Minibinder design against a TfoX N-terminal domain-containing protein

The target is a TfoX N-terminal domain-containing protein from Bacteroidota.

Target sequence: MAFDEKMADRVREIIAPAAKKVEEKKMFGGLCFMVNDKMCVGVKAETVMLRLDPAHVDTLLEEEGCTQMVMGDRIAKGYVFVDNTVLRTKKQLEHWIKMALEYNKIAPPSKKK

Starting binder: SESEEELELRRIKKELRQYIREFKKNPPSASEIEAVFFMVPPAARKSPEARRLVKELFAVLDKAKAANQ

Predicted complex (target, then binder):
Amino acid sequence: MAFDEKMADRVREIIAPAAKKVEEKKMFGGLCFMVNDKMCVGVKAETVMLRLDPAHVDTLLEEEGCTQMVMGDRIAKGYVFVDNTVLRTKKQLEHWIKMALEYNKIAPPSKKK
Amino acid sequence: SESEEELELRRIKKELRQYIREFKKNPPSASEIEAVFFMVPPAARKSPEARRLVKELFAVLDKAKAANQ
Repeated sequence: MAFDEKMADRVREIIAPAAKKVEEKKMFGGLCFMVNDKMCVGVKAETVMLRLDPAHVDTLLEEEGCTQMVMGDRIAKGYVFVDNTVLRTKKQLEHWIKMALEYNKIAPPSKKK
Repeated sequence: SESEEELELRRIKKELRQYIREFKKNPPSASEIEAVFFMVPPAARKSPEARRLVKELFAVLDKAKAANQ
């Protein structure tokens, strides 16, 4: 029901030294990491949601445990879910989180200016 | 007994109603709008009532987003 707190700790350790403005928001049983006022990483019970460069997503969807996010009548381009079972090691997790952090630097802001 | 799926859906609906009330009263920031749009779970689409609540919440968020222009 709740998000994976150990995964959240692991994600936090990677994000905190790499980003200047980080906010954590709990919602709908998950934990959302907002970086520079933009969605970056979401931690759920058994998956991690990531905002990635849309240009790379088709290739990344071929990796084991990575699936496309779909939201009703809205296409969530650049958003993927990665299963916790392929995030067991630090290097596996850093692979995904670093890509999300790199995209976050150039991603459009949520709105405004 | 109630299934885990039924309990989760009830919890989701409660949280949707809470955000609708809160955001009508205190319009959300840009970062809050973004987070809600992406954190609403797929399970919220499994119930007609939950789908209606999602539509209402997104309308509230869209209104708040437009007001920031």

All structures and outcomes here are computed rather than measured, with each mutation's effect inferred from a prediction of the interface.

1. Pro48→Ala, in the binder's fourth helix, leaves predicted binding about where it was. Neither proline nor alanine makes steady contact with the target, so the interface appears indifferent to the swap. The starting design remains the parent, the design on which the next mutation is made.

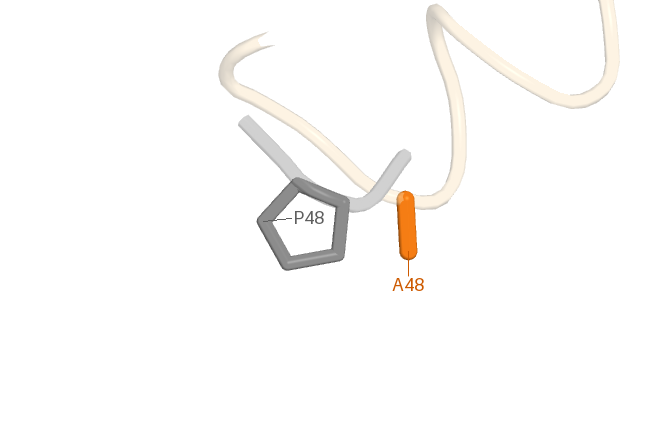
Pro48→Ala, with the old side chain in gray and the new one in orange; target residues, blue in close-ups, are too distant to be drawn here. Each close-up shows one of several predicted models, with close polar atoms joined by dashes; only those that persist from model to model count as bonds in the text.

2. Per the model, binding after Glu32→Arg in helix 2 moves sharply upward. The glutamate only grazes target Lys25, whereas the arginine lies against it and forms a salt bridge with target Glu23. The new charge pair and packing probably outweigh the cost of placing two positive groups close together. Elsewhere, binder Val36 gains contact with target Phe28, and binder Glu34 loses its salt bridge to target Arg51. This design becomes the parent.

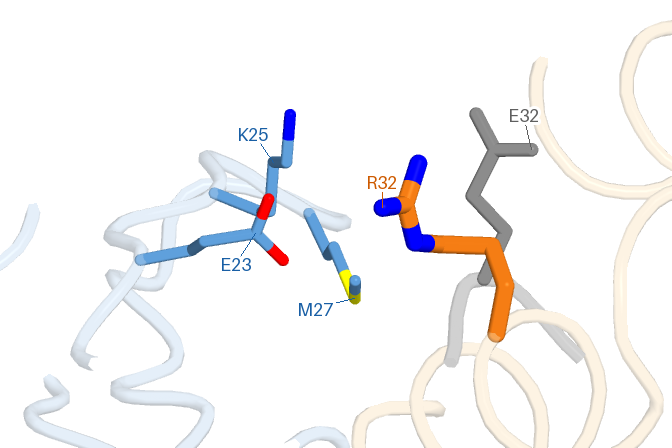
Glu32→Arg, with target Glu23, Lys25 and Met27.

3. With Phe58→Tyr in helix 4, the parent's predicted affinity is retained. The phenylalanine has no steady partner on the target, and the tyrosine adds a hydrogen bond to target Arg74. However, binder Ser31 loses its hydrogen bond to the backbone of target Asp37, so gains and losses may cancel. Phe58 stays.

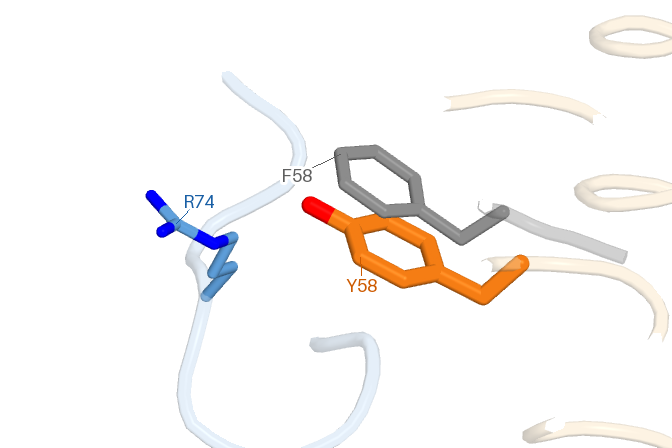
Phe58→Tyr, with target Arg74.

4. In terms of modelled binding, Arg11→Met in helix 1 is a setback from the parent. The arginine just brushes target Met1, and the methionine holds no steady contact. Among other changes farther away, binder Met39 loses a backbone hydrogen bond to target Lys44, while binder Asp62 gains a salt bridge to target Arg74. The contacts at position 11 itself do little to explain the decline, and the mutation is dropped.

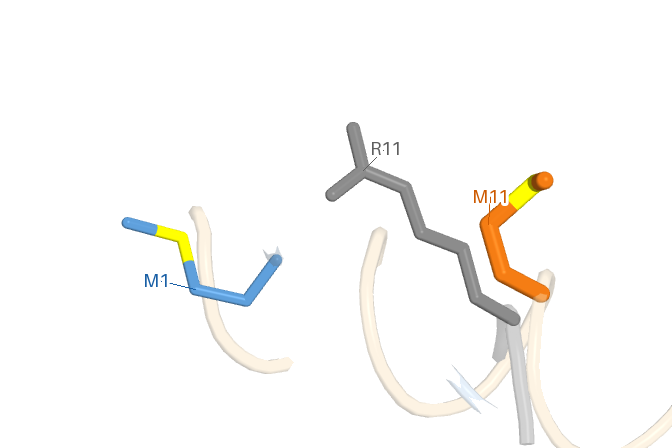
Arg11→Met, with target Met1.

5. Under Val40→Phe, in the loop after helix 2, computed affinity moves downward. Both side chains rest on target Phe28, but with the larger ring the binder shifts on the target. Binder Ser31 and Glu34 find new partners, while binder Ala35 leaves target Met34 and binder Phe38 leaves target Met71. The extra bulk may prevent helix 2 from seating as before. The parent keeps Val40.

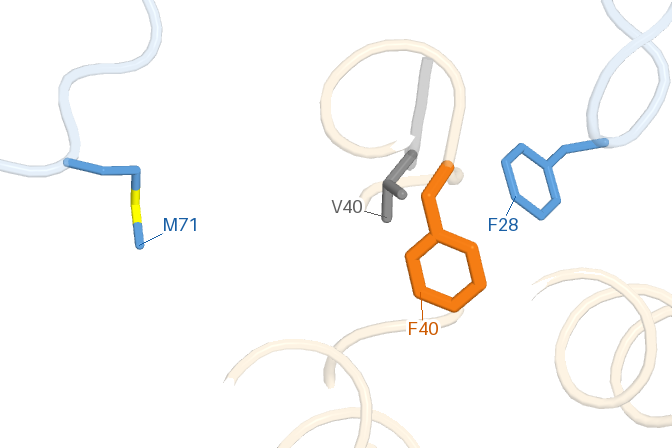
Val40→Phe, with target Phe28 and Met71.

6. Predicted binding, given Ile12→Leu in helix 1, drops steeply. The isoleucine scarcely reaches target Phe28, and the leucine packs against it. At the same time, binder Val36 loses target Met27, and binder Met39 loses the target's own Met39. Pressing on Phe28 from this position may disturb the neighboring hydrophobic packing, at a cost that new polar contacts from binder Glu34 do not repay. Ile12 is kept.

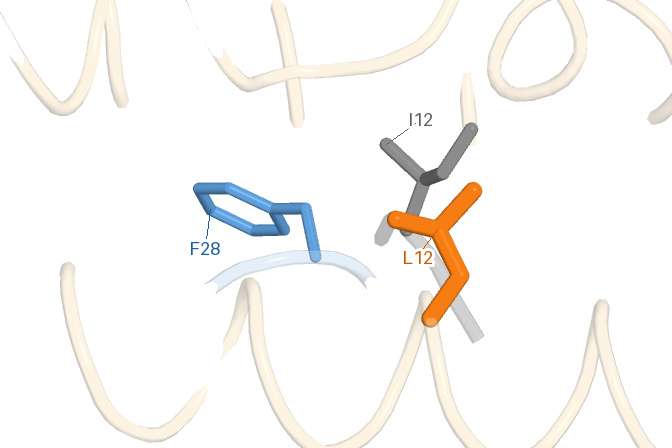
Ile12→Leu, with target Phe28.

7. For Asn68→Glu, at the end of helix 4, the direction of predicted binding is upward. The asparagine has no lasting contact, while the glutamate lies against target Lys111. No salt bridge is seen, but a negative side chain plausibly suits the target's lysine-rich tail. Binder Ala35 also picks up target Met39, though a few other contacts lapse. Glu68 joins Arg32 in the new parent.

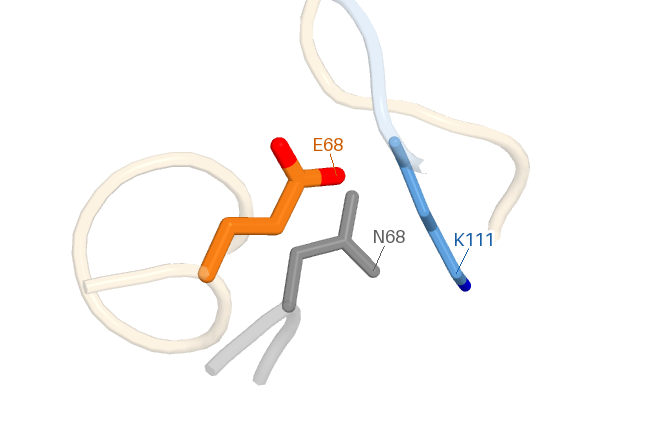
Asn68→Glu, with target Lys111.

8. Per the model, binding after Phe38→Val in helix 2 moves upward relative to the parent. The phenylalanine touches target Met49, Met69, Met71, Ala76 and Tyr79. Valine keeps Met49, Met69 and Tyr79 and gives up the others. A compact branched side chain may fit this methionine-rich patch with less crowding than a ring, even though it reaches fewer residues. Val38 is carried forward.

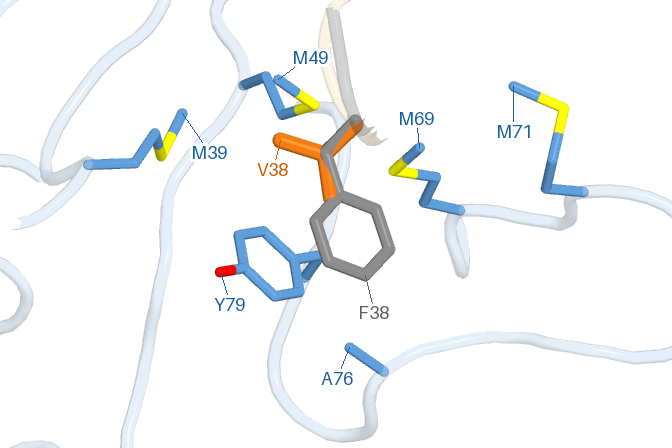
Phe38→Val, with target Met39, Met49, Met69, Met71, Ala76 and Tyr79.

9. With Arg11→Ala, expected affinity is essentially that of the parent. In this background the arginine has no steady contact with the target, and neither does the alanine. Removing the charge and most of the side chain costs nothing apparent, which suggests that Arg11 is not an anchor. The parent is unchanged.

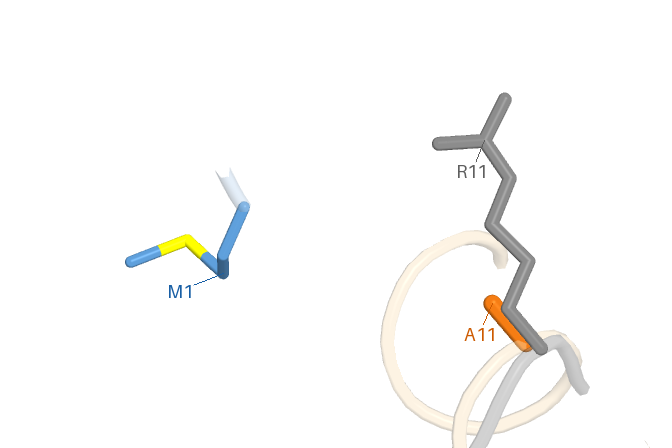
Arg11→Ala, with target Met1.

10. In terms of predicted binding, Phe37→Tyr in helix 2 is a large loss. Either ring lies against target Met71, but with tyrosine the earlier part of the helix loses contacts: binder Arg32 with target Glu23, binder Ser31 with target Pro109, and binder Ala35 with target Met34. Accommodating the hydroxyl may nudge the helix enough to break the salt bridge and the packing beside it. Phe37 stays.

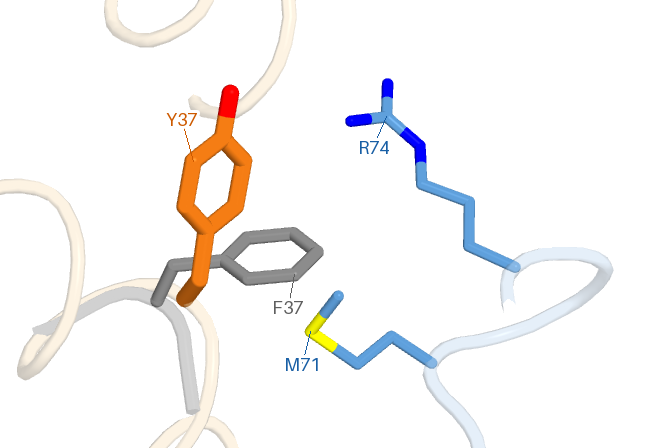
Phe37→Tyr, with target Met71 and Arg74.

11. Under Ile12→Phe, the binder's modelled affinity moves downward. The new ring packs against target Phe28, which the isoleucine only skims, and binder Arg32 gains a salt bridge to target Asp37. As with leucine in step 6, closer contact with Phe28 accompanies a poorer result. Isoleucine's shape may be better suited to supporting the binder residues around that ring, and the parent keeps it.

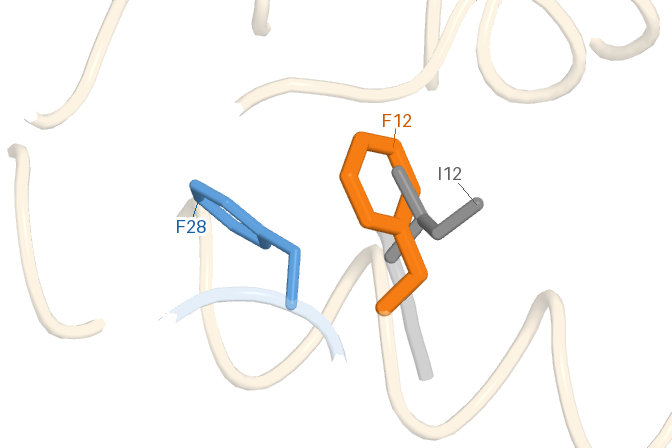
Ile12→Phe, with target Phe28.

12. Computed binding, given Val38→Ala, drops sharply. Alanine still touches target Met49, Met69 and Tyr79, so the partners are the same, but a lone methyl group probably fills the space between them poorly. Together with step 8, this suggests a preferred size, with phenylalanine somewhat too large and alanine much too small. Val38 remains.

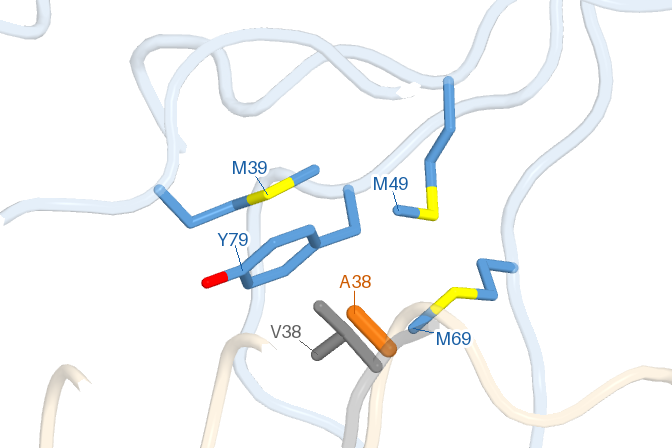
Val38→Ala, with target Met39, Met49, Met69 and Tyr79.

13. For Glu34→Asp in helix 2, the direction of predicted binding is steeply downward. The glutamate forms a hydrogen bond with target Tyr79, which the aspartate, shorter by one methylene, hardly reaches. The salt bridge from binder Arg32 to target Glu23 also disappears, as does the contact of binder Ala35 with target Met39. Since the charge is unchanged, reach is the likely issue. The parent keeps Glu34.

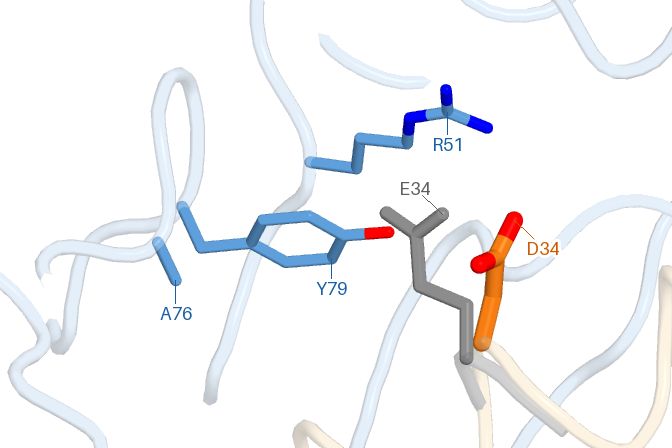
Glu34→Asp, with target Arg51, Ala76 and Tyr79.

14. Per the model, binding after Val36→Leu in helix 2 falls far below the parent's. Both residues sit against target Met27 and Phe28, and binder Ala35 even gains contact with that methionine. The contacts do not account for the loss, although the longer leucine may fit awkwardly in a space that suits valine. The mutation is not kept.

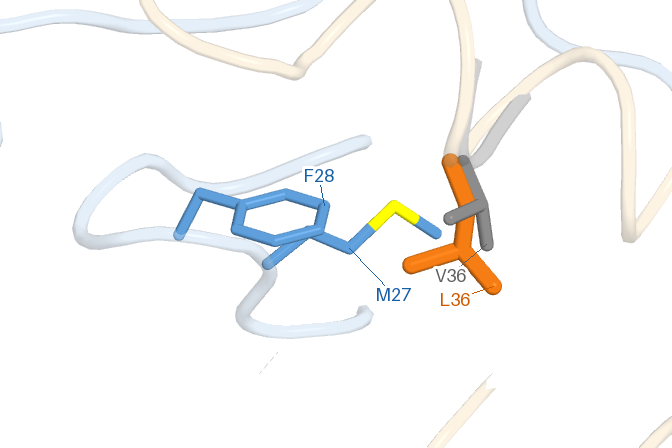
Val36→Leu, with target Met27 and Phe28.

15. With Lys63→Ala in helix 4, predicted affinity is retained. Neither residue engages the target in a sustained way, and no contacts change elsewhere. This positive charge seems to matter little to the interface, and the parent stands.

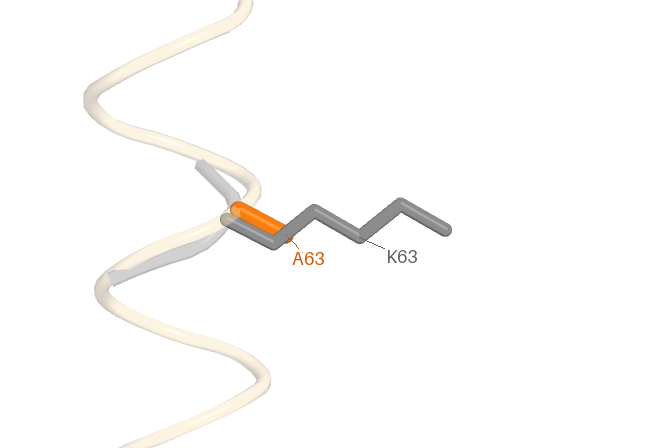
Lys63→Ala, with no target residue near enough to be drawn.

16. In terms of modelled binding, Glu68→Leu is a major setback. In the current parent the glutamate no longer has a steady contact, and the leucine makes none. Even so, binder Arg32 loses its salt bridge to target Glu23, and binder Ser31 and Ala35 part from target Pro109 and Met39, respectively. Glutamate has now fared better than both asparagine and leucine, which would fit a longer-range attraction to the target's terminal lysines. Glu68 stays.

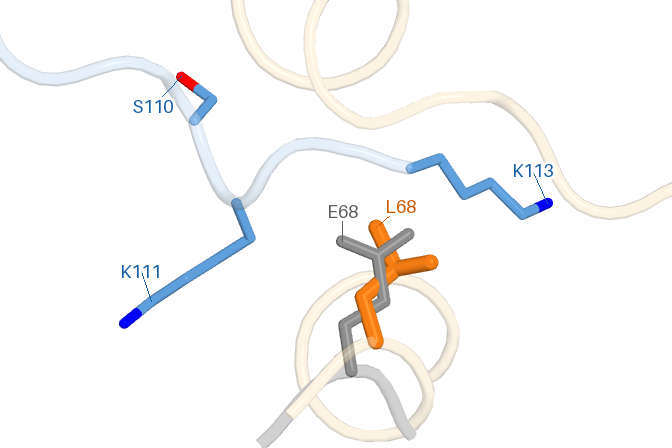
Glu68→Leu, with the old binder laid onto the new pose and target Ser110, Lys111 and Lys113 drawn.

17. Under Arg11→Leu, computed affinity hardly moves. Neither side chain holds a contact with the target, and a new salt bridge from binder Arg32 to target Asp37 brings no evident benefit. Both alanine and leucine are tolerated here, so the loss with methionine in step 4 may be particular to that residue or to the earlier parent. Arg11 remains.

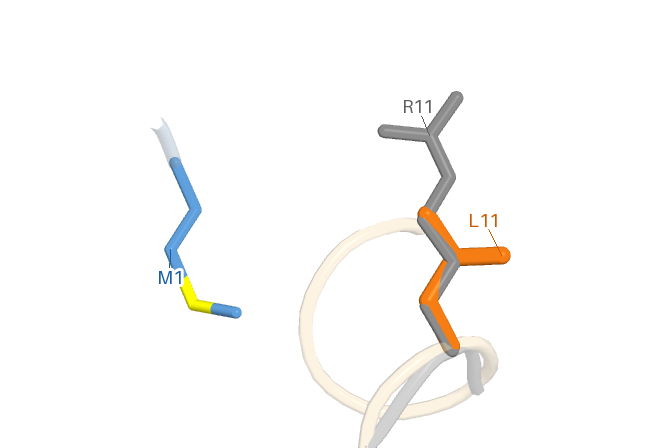
Arg11→Leu, with target Met1.

18. Predicted binding, given Ser29→Thr in the loop before helix 2, stays level. Threonine keeps the hydroxyl and adds a methyl group, and like serine it has no steady target partner. Binder Arg32 again pairs with target Asp37 without an overall gain. The mutation is not carried forward.

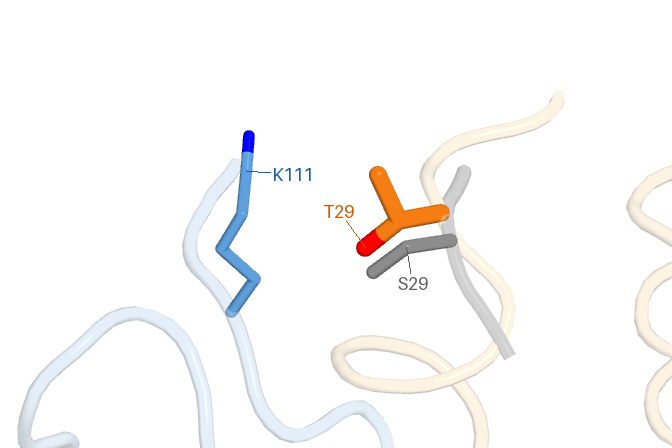
Ser29→Thr, with target Lys111.

The best design overall comes from step 8 and carries Glu32→Arg, Phe38→Val and Asn68→Glu. It is predicted to bind far better than the starting design, and its interface is modelled with confidence.

Final binder: SESEEELELRRIKKELRQYIREFKKNPPSASRIEAVFVMVPPAARKSPEARRLVKELFAVLDKAKAAEQ

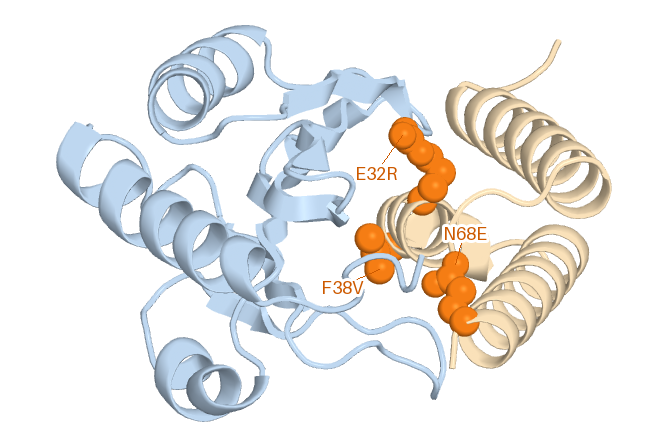
The whole final complex, with the target in pale blue, the binder in pale orange and the side chains that differ from the start as orange spheres.

Against this target, the predictions favor a helix that lays closely sized hydrophobic side chains on the methionine-rich strands. Valine is preferred to leucine at binder position 36, against target Met27 and Phe28, and to both phenylalanine and alanine at position 38, against target Met49, Met69 and Tyr79. Position 37, beside target Met71, favors phenylalanine over tyrosine. Binder Ala35 and Met39 also pack into this surface, and binder Glu15, Leu16, Tyr19 and Pro41 gather around target Phe28, though no alternatives were tried at those positions.

Around that core, the predictions favor arginine at binder position 32 to pair with target Glu23, the full length of glutamate at 34 to reach target Tyr79, and glutamate at 68 near the target's basic tail. They disfavor crowding target Phe28 with leucine or phenylalanine at binder position 12, or with phenylalanine at 40. The mutations tried at binder positions 11, 29, 48, 58 and 63 offer no predicted gain. An added contact is not by itself a sign of improvement, and even conservative swaps in helix 2 can carry a large predicted cost.